Side-chain variants of a nanobody against a bacterial DUF5615 domain-containing protein

The target, a bacterial DUF5615 domain-containing protein or one domain of it: MRFYLDEDLSGKIAEIARGMGVDIITAHESGNVGSGDDVHLAFAANEGRCLVTRNRDHFVALTVKFLEQERPHAGVLIVPYTMPGDQFSLIARAIARYDNEHPEGISEYGLDYVSQVR

The starting nanobody: QVQLQESGGGLVQPGGSLRLSCAASGFTSNWVISSWVRQAPGEGREWVSDIWEDNGATFYADSVKGRFTIARDNVKNTLYLLMDSLKSDDTAVYYCARFQEIRRGSRLTFKRHWGQGTQVTVSS

Modelled complex:
């Protein structure tokens, strides 16, 4: 899978995940910092990248809005709040595990949670 | 099985008011976004208004802003559109559309439900 990391998550997560062979870019690397979440979602979709976020409820609503508008969507992957945001290596390993476990990827307009890691 | 049924349409003079209702049957309360959409004769569907179910935020097309109000009654599982200052350009079939969140394990998907539509005619 290809991923786009939401600006609310540290870019260190992307650095670590790339070291594990994950194809991931960030909002900062894409010049999208300070943009609305709809802009992030649209950019990720146009790049064929699943958006990774901690903000479940907002991206659920945005996913439905994009579905209503028939706008492209490449899926959303949720990092639960039970994983502290400063646990960069833990989050990166969870993304990498999800990528490995899901060779089919995620459906258009689909949302899922990152894989459990120890 | 969820079904949506609109009511409250009819013939009204310009400047008049109507309240549309959309009653949902079945055992679901997991709406994400609820919407009104309209279709005038010979035209495509036009989005009118949304309400976001989690926080109650409302959004309107520029053509109806300040004249229409979307509302919901979660006890009755009913969506409303309050239409004031009606114009001939508001003549259309009005459809309720509601988006249900569906969980399958850890995965989330969404299903759009449509009503059958109710006719609103604004003429002198």
């Amino acid at each position: 899978m290809r991923f786009y990391l939401d600006e609310d998550l540290s870019g260190k997560i992307a650095e670590i995940a790339r070291g594990m062979g994950v194809d991931i870019i960030t909002a900062h690397e894409s010049g999208n910092v300070g943009s609305g979440d709809d802009v992030h979602l649209a950019f990720a979709a146009n790049e064929g990248r699943c958006l990774v976020t901690r903000n479940r409820d907002h991206f659920v609503a945005l996913t439905v809005k994009f579905l209503e508008q028939e706008r492209p969507h490449a899926g959303v992957l949720i990092v639960p709040y039970t994983m502290p945001g400063d646990q960069f290596s833990l989050i990166a390993r969870a993304i990498a595990r999800y990528d490995n476990e899901h060779p089919e990827g995620i459906s258009e307009y689909g949302l899922d949670y990152v894989s459990q890691v120890r | 099985q969820v079904q949506l049924q609109e009511s409250g349409g009819g013939l009204v003079q310009p400047g008049g008011s109507l309240r549309l209702s959309c009653a949902a049957s079945g055992f679901t309360s997991n709406w994400v976004i609820s919407s009104w959409v309209r279709q005038a004769p010979g035209e495509g569907r036009e989005w009118v208004s949304d309400i976001w179910e989690d926080n109650g935020a409302t959004f309107y097309a520029d053509s109806v802003k300040g004249r229409f109000t979307i509302a919901r009654d979660n006890v009755k599982n009913t969506l409303y559109l309050l239409m004031d200052s009606l114009k001939s350009d508001d003549t259309a079939v009005y459809y309720c559309a509601r988006f249900q969140e569906i969980r399958r394990g850890s995965r989330l998907t969404f299903k759009r439900h449509w009503g059958q539509g109710t006719q609103v005619t604004v003429s002198s």

The site centres on a helical stretch of the target, where nonpolar Val60, Ala61, Val64 and Leu67 lie among charged Arg56, Lys65 and Glu68. All three binder CDRs meet this surface, and CDR3 also reaches a target strand running from Leu111 to Tyr113. All structures and binding outcomes here are computed, not measured.

Numbering is sequential along each chain and follows no antibody scheme. Residues belong to the binder unless marked as the target's. Each variant is compared with its parent, the best design so far.

1. With Phe99 to Leu in CDR3, the binder is predicted to hold the target far less firmly. The parent's ring rests against target Val64, Leu67 and Glu68, whereas the variant has no reliable bound structure. Leucine is also hydrophobic, but its shorter, branched side chain may cover this patch poorly. Phe99 stays.

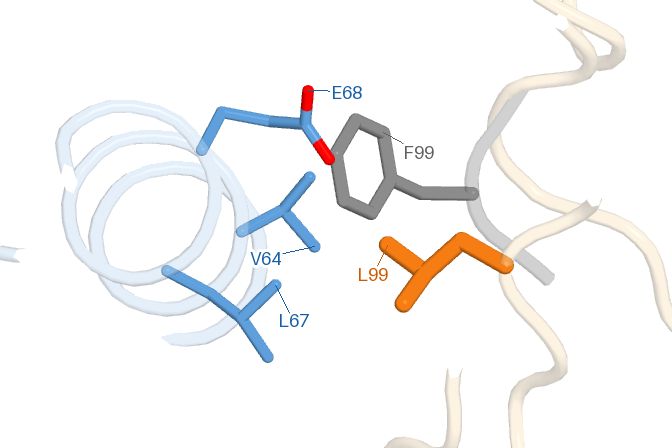
Phe99 to Leu, with the old side chain gray, the new one orange, and target Val64, Leu67 and Glu68 blue. Here and below, any dashes link polar atoms that lie close in one sampled model; only those that persist from model to model count as bonds in the text.

2. In the Ile33 to Arg variant, predicted recognition of the target is poorer. This CDR1 position still touches target Val64 and trades contact with target Lys65 for a salt bridge to target Glu68. However, Val32, Ser35 and Asp50 lose their respective links to target Val60, Glu68 and Lys65. The new charge pair apparently fails to repay these losses, and Ile33 remains.

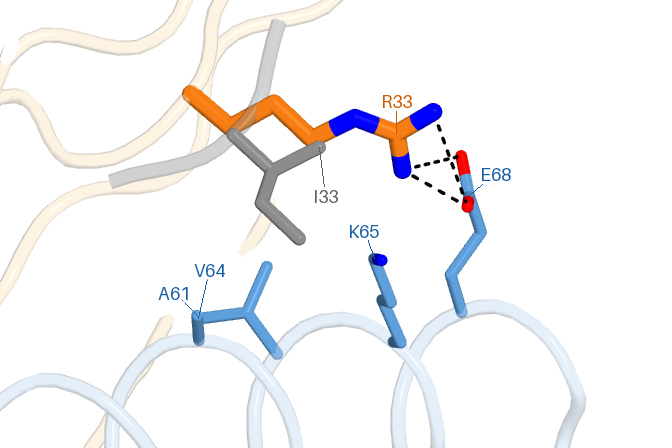
Ile33 to Arg, beside target Ala61, Val64, Lys65 and Glu68.

3. In silico, Ser35 to His should sharply lower affinity for the target. The small CDR1 serine forms a hydrogen bond with target Glu68, and with histidine the binder cannot be placed with confidence. The ring may be too bulky for this space. The parent is retained.

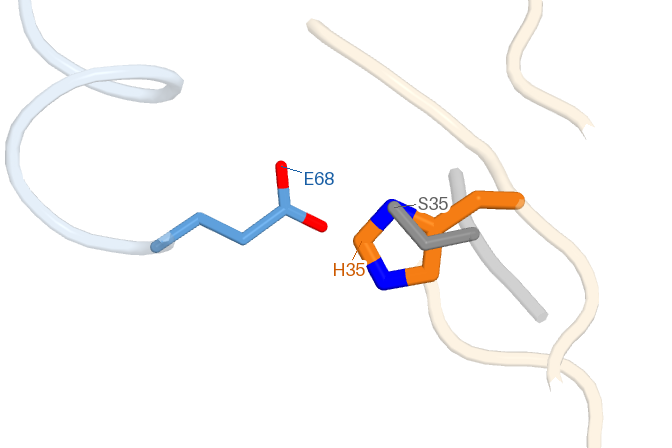
Ser35 to His, beside target Glu68.

4. With Ser35 to Pro and Leu108 to Phe, the binder is expected to hold the target about as firmly. Pro35 lies against target Glu68 without the hydrogen bond, suggesting that compactness matters more here than a hydroxyl. In CDR3, Phe108 preserves the backbone hydrogen bond to target Leu111 and also reaches target Val60 and Ile78. Its neighbours gain hydrogen bonds, but other contacts disappear, including the salt bridge from Glu101 to target Arg56. Gains and losses may cancel, and neither mutation is kept.

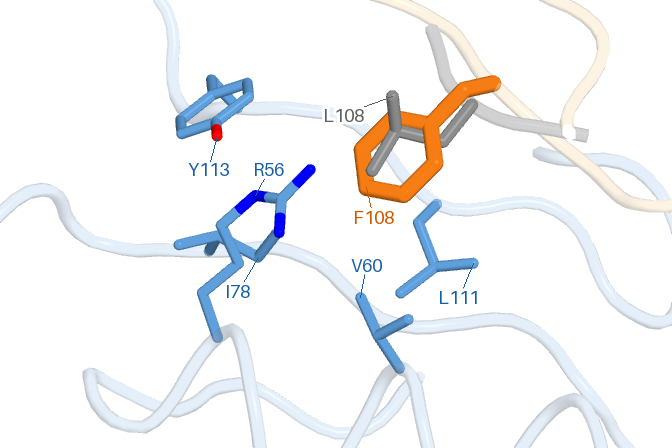
Leu108 to Phe, among target Arg56, Val60, Ile78, Leu111 and Tyr113.

5. In the Phe99 to Lys variant, modelled recognition is far poorer, and no dependable complex emerges. Lysine replaces the ring covering target Val64 and Leu67 with a charged chain. Burying that charge probably costs more than pairing with target Glu68 could return. Phe99 stays.

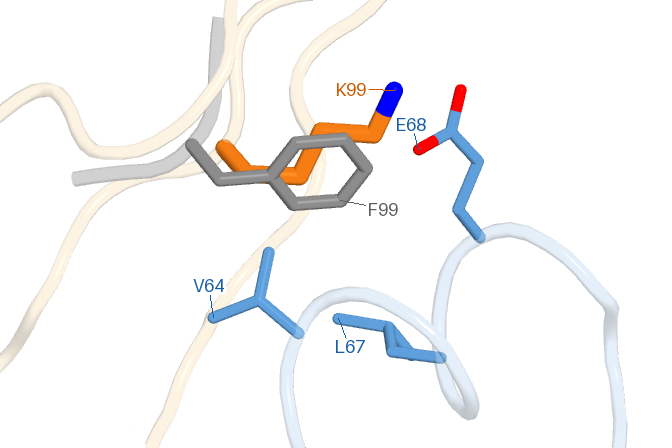
Phe99 to Lys, with target Val64, Leu67 and Glu68.

6. In silico, Asp50 to Leu in CDR2 should greatly lower affinity. Asp50 forms a salt bridge with target Lys65, although it also sits near the like charge of target Glu68. Leucine removes both attraction and repulsion, and the binder finds no convincing position. The attraction seems to matter more, and Asp50 is retained.

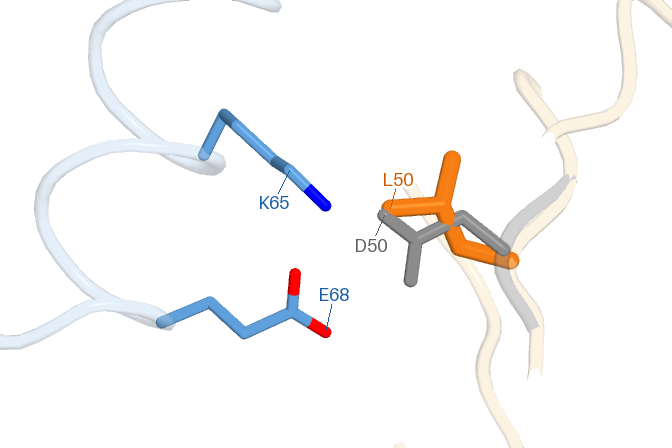
Asp50 to Leu, laid onto the parent's pose beside target Lys65 and Glu68.

7. With Asp50 to Gln, the binder is predicted to hold the target much less firmly. Glutamine can form hydrogen bonds but cannot reproduce the salt bridge to target Lys65, and the bound arrangement is again uncertain. Together, the two substitutions suggest a need for aspartate's charge, or its shape, beyond simple polarity. The parent stands.

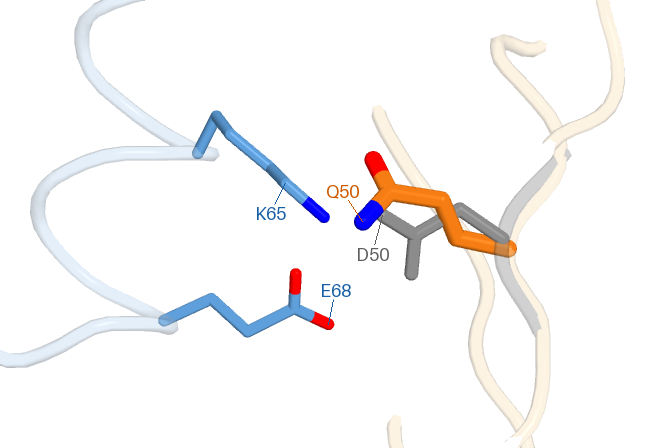
Asp50 to Gln, laid onto the parent's pose beside target Lys65 and Glu68.

8. In the variant combining Phe99 to Met and Ser106 to Asp, both in CDR3, predicted recognition is better. Flexible, nonpolar methionine still covers target Val64, Leu67 and Glu68. Position 106 exchanges a hydrogen bond with target Asp112 for packing against target Tyr113. Trp52, Leu108 and Arg112 gain contacts with target Val64, Val60 and Glu68, respectively, while Val32, Ile33 and Glu101 each lose one. Neither mutation can be credited alone, and both enter the new parent.

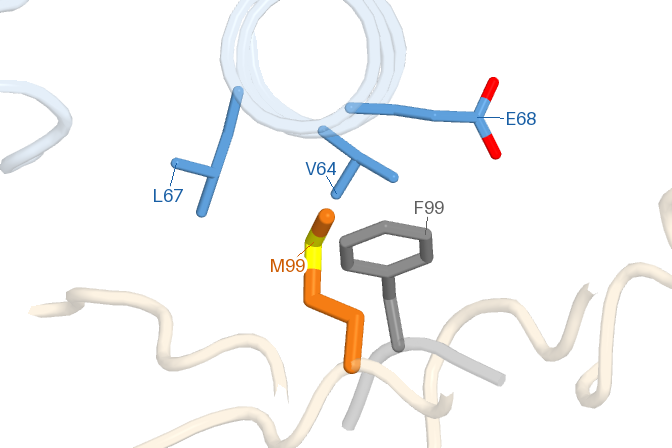
Phe99 to Met, with target Val64, Leu67 and Glu68.

9. In silico, Arg107 to Leu together with Leu108 to Ile should sharply lower affinity. In the parent's CDR3, Arg107 forms hydrogen bonds with target Tyr98 and His102 and a salt bridge with target Asp112, while Leu108 touches target Val60 and pairs with the backbone of target Leu111. The variant yields no trustworthy complex. Losing arginine's polar network is a plausible cause, though this pair cannot separate the two effects. Both mutations are dropped.

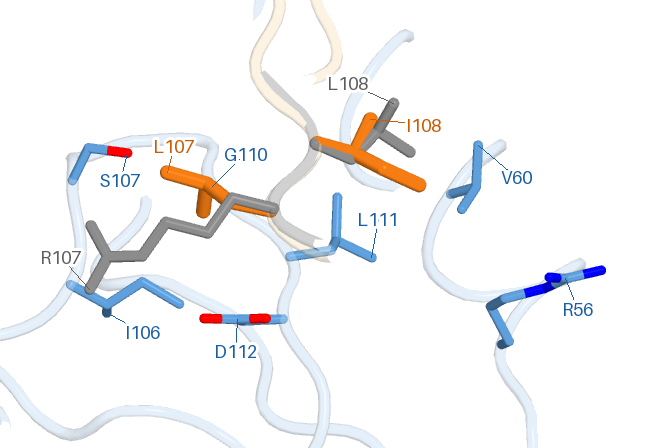
Arg107 to Leu and Leu108 to Ile, with target residues including Val60, Leu111 and Asp112.

10. With Met99 to Phe and Arg112 to Lys, the binder is expected to hold the target far less firmly. Lys112, in CDR3, keeps arginine's salt bridge to target Glu68 but loses its packing and its hydrogen bond to that residue's backbone. Phe99 misses target Leu67, and Ser35 loses its hydrogen bond, although Val32 and Ile33 gain packing. A disturbed fit around target Glu68 may be responsible. The parent is unchanged.

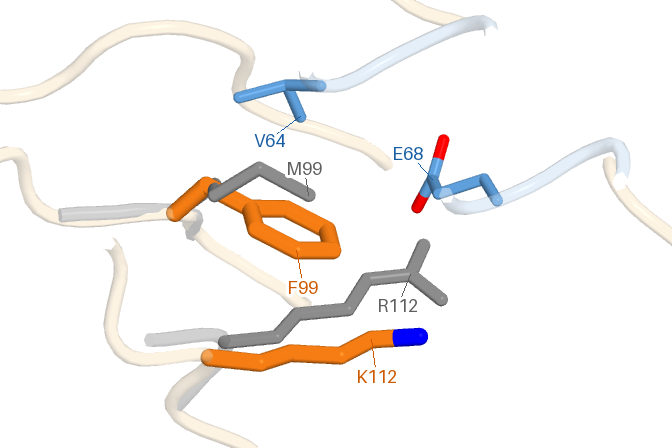
Met99 to Phe and Arg112 to Lys near target Val64 and Glu68, with the parent laid onto the variant's pose.

11. In the variant combining Arg103 to Leu and Arg112 to Lys, computed recognition is essentially intact. Leu103, in CDR3, removes a positive charge near target Arg56 but makes no lasting contact. Lys112 moves from target Glu68 to target Leu67, and Ser35 again loses its hydrogen bond. Either lysine is tolerable here or reduced repulsion offsets its cost. Neither mutation is carried forward.

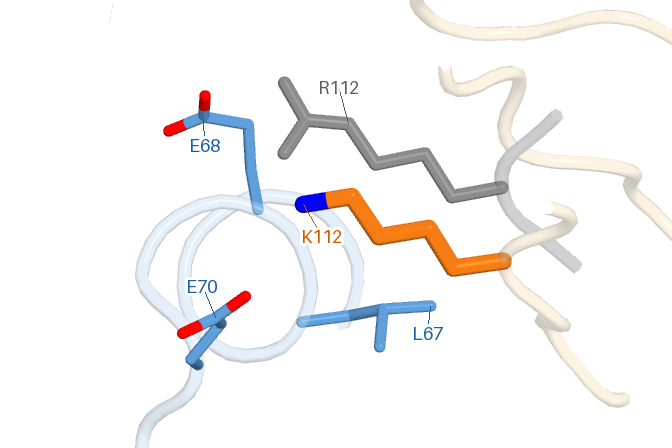
Arg112 to Lys, with target Leu67, Glu68 and Glu70.

12. In silico, Ile33 to Met should raise affinity for the target. Isoleucine touches only target Val64 in this parent, whereas the longer methionine also reaches target Glu68. Unlike arginine, it adds reach without charge and leaves the neighbouring polar contacts in place, which may explain the benefit. This variant becomes the parent.

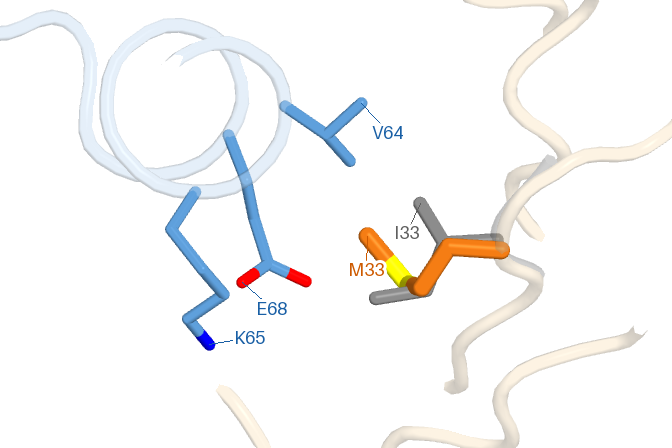
Ile33 to Met, beside target Val64, Lys65 and Glu68.

13. With Arg112 to His, the binder is predicted to hold the target much less firmly. Arginine lies along target Glu68 and forms a hydrogen bond with its backbone, while the variant has no well-defined binding mode. Histidine, shorter and mostly neutral, probably cannot span this gap as arginine or lysine can. Arg112 stays.

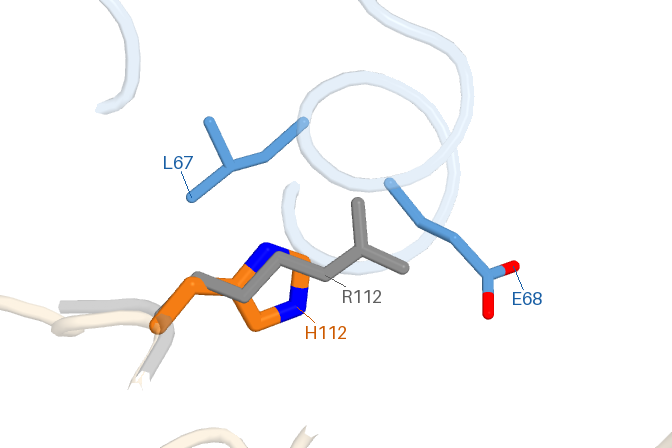
Arg112 to His, laid onto the parent's pose beside target Leu67 and Glu68.

14. In the Val32 to Met variant, modelled recognition is poorer. The CDR1 valine sits against target Val64, but methionine only grazes target Val60 and Val64. A compact, branched side chain seems to fit better here, even though extra length helps next door. Val32 is retained.

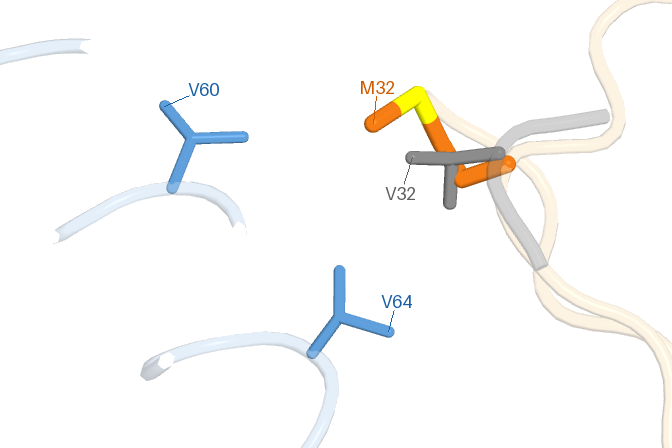
Val32 to Met, with target Val60 and Val64.

15. In silico, Met99 to Phe alone should raise affinity. The ring keeps methionine's contacts with target Val64 and Leu67 and adds target Glu68. Arg112 gives up packing against target Glu68 but gains a hydrogen bond to the backbone of target Leu67 and a salt bridge to target Glu70. The contrast with variant 10 suggests that the ring's value depends on its surroundings, which now include Met33 and Arg112. This variant becomes the parent.

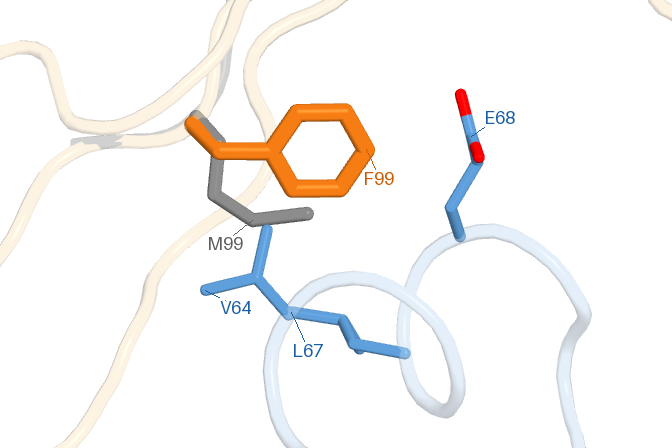
Met99 to Phe, with target Val64, Leu67 and Glu68.

16. With Leu108 to Ile, the binder is expected to hold the target about as firmly. Both residues make the same backbone hydrogen bond with target Leu111, an interaction that needs no particular side chain. This points to the loss of Arg107 as the likelier problem in variant 9, although the parents differ. Leu108 remains.

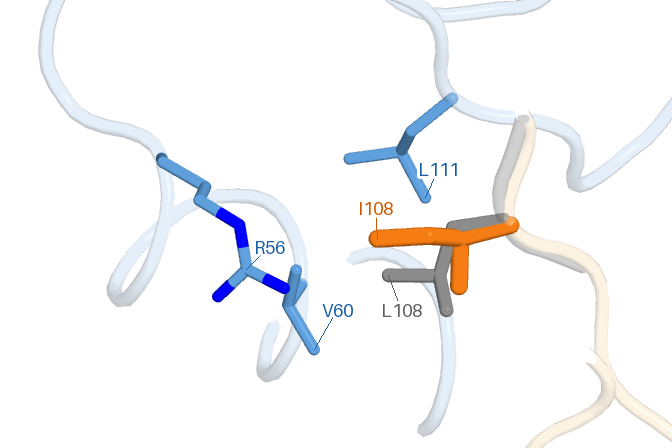
Leu108 to Ile, with target Arg56, Val60 and Leu111.

The best design overall is variant 15, whose confidently modelled interface is predicted to bind far better than the start. Because position 99 returns to phenylalanine, its only net mutations are Ile33 to Met and Ser106 to Asp.

Its sequence: QVQLQESGGGLVQPGGSLRLSCAASGFTSNWVMSSWVRQAPGEGREWVSDIWEDNGATFYADSVKGRFTIARDNVKNTLYLLMDSLKSDDTAVYYCARFQEIRRGDRLTFKRHWGQGTQVTVSS

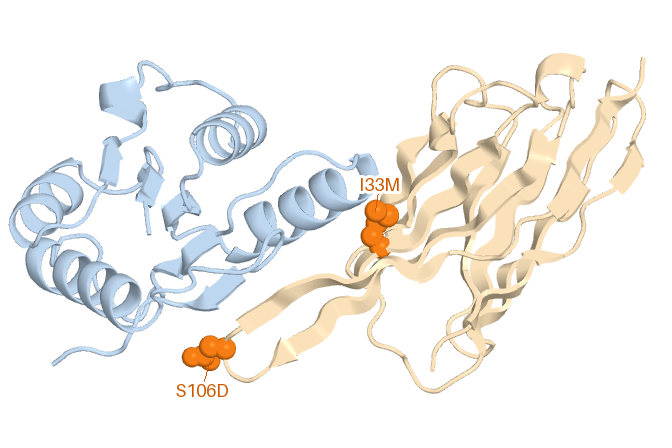
The whole final complex, with the target pale blue, the binder pale orange, and binder Met33 and Asp106 as orange spheres.

The predictions favor a binder that covers the target helix around Val64 with nonpolar side chains: compact Val32, longer Met33, and aromatic Trp52, Phe99 and Phe110. Methionine is workable at position 99, but leucine and lysine are not. Beside this patch, they favor Asp50 opposite target Lys65 and a small residue at position 35 against target Glu68.

In CDR3, they favor long, positive side chains at two positions: Arg107 near target His102, Glu104 and Asp112, and Arg112 at the helix end near target Glu70. Position 108 pairs with the target strand through its backbone and appears to accept several hydrophobic residues. Asp106 lies against target Tyr113, though its contribution is never tested alone. The changes to avoid are methionine at 32, arginine at 33, histidine at 35 or 112, removal of the charge at 50 and, probably, loss of the arginine at 107.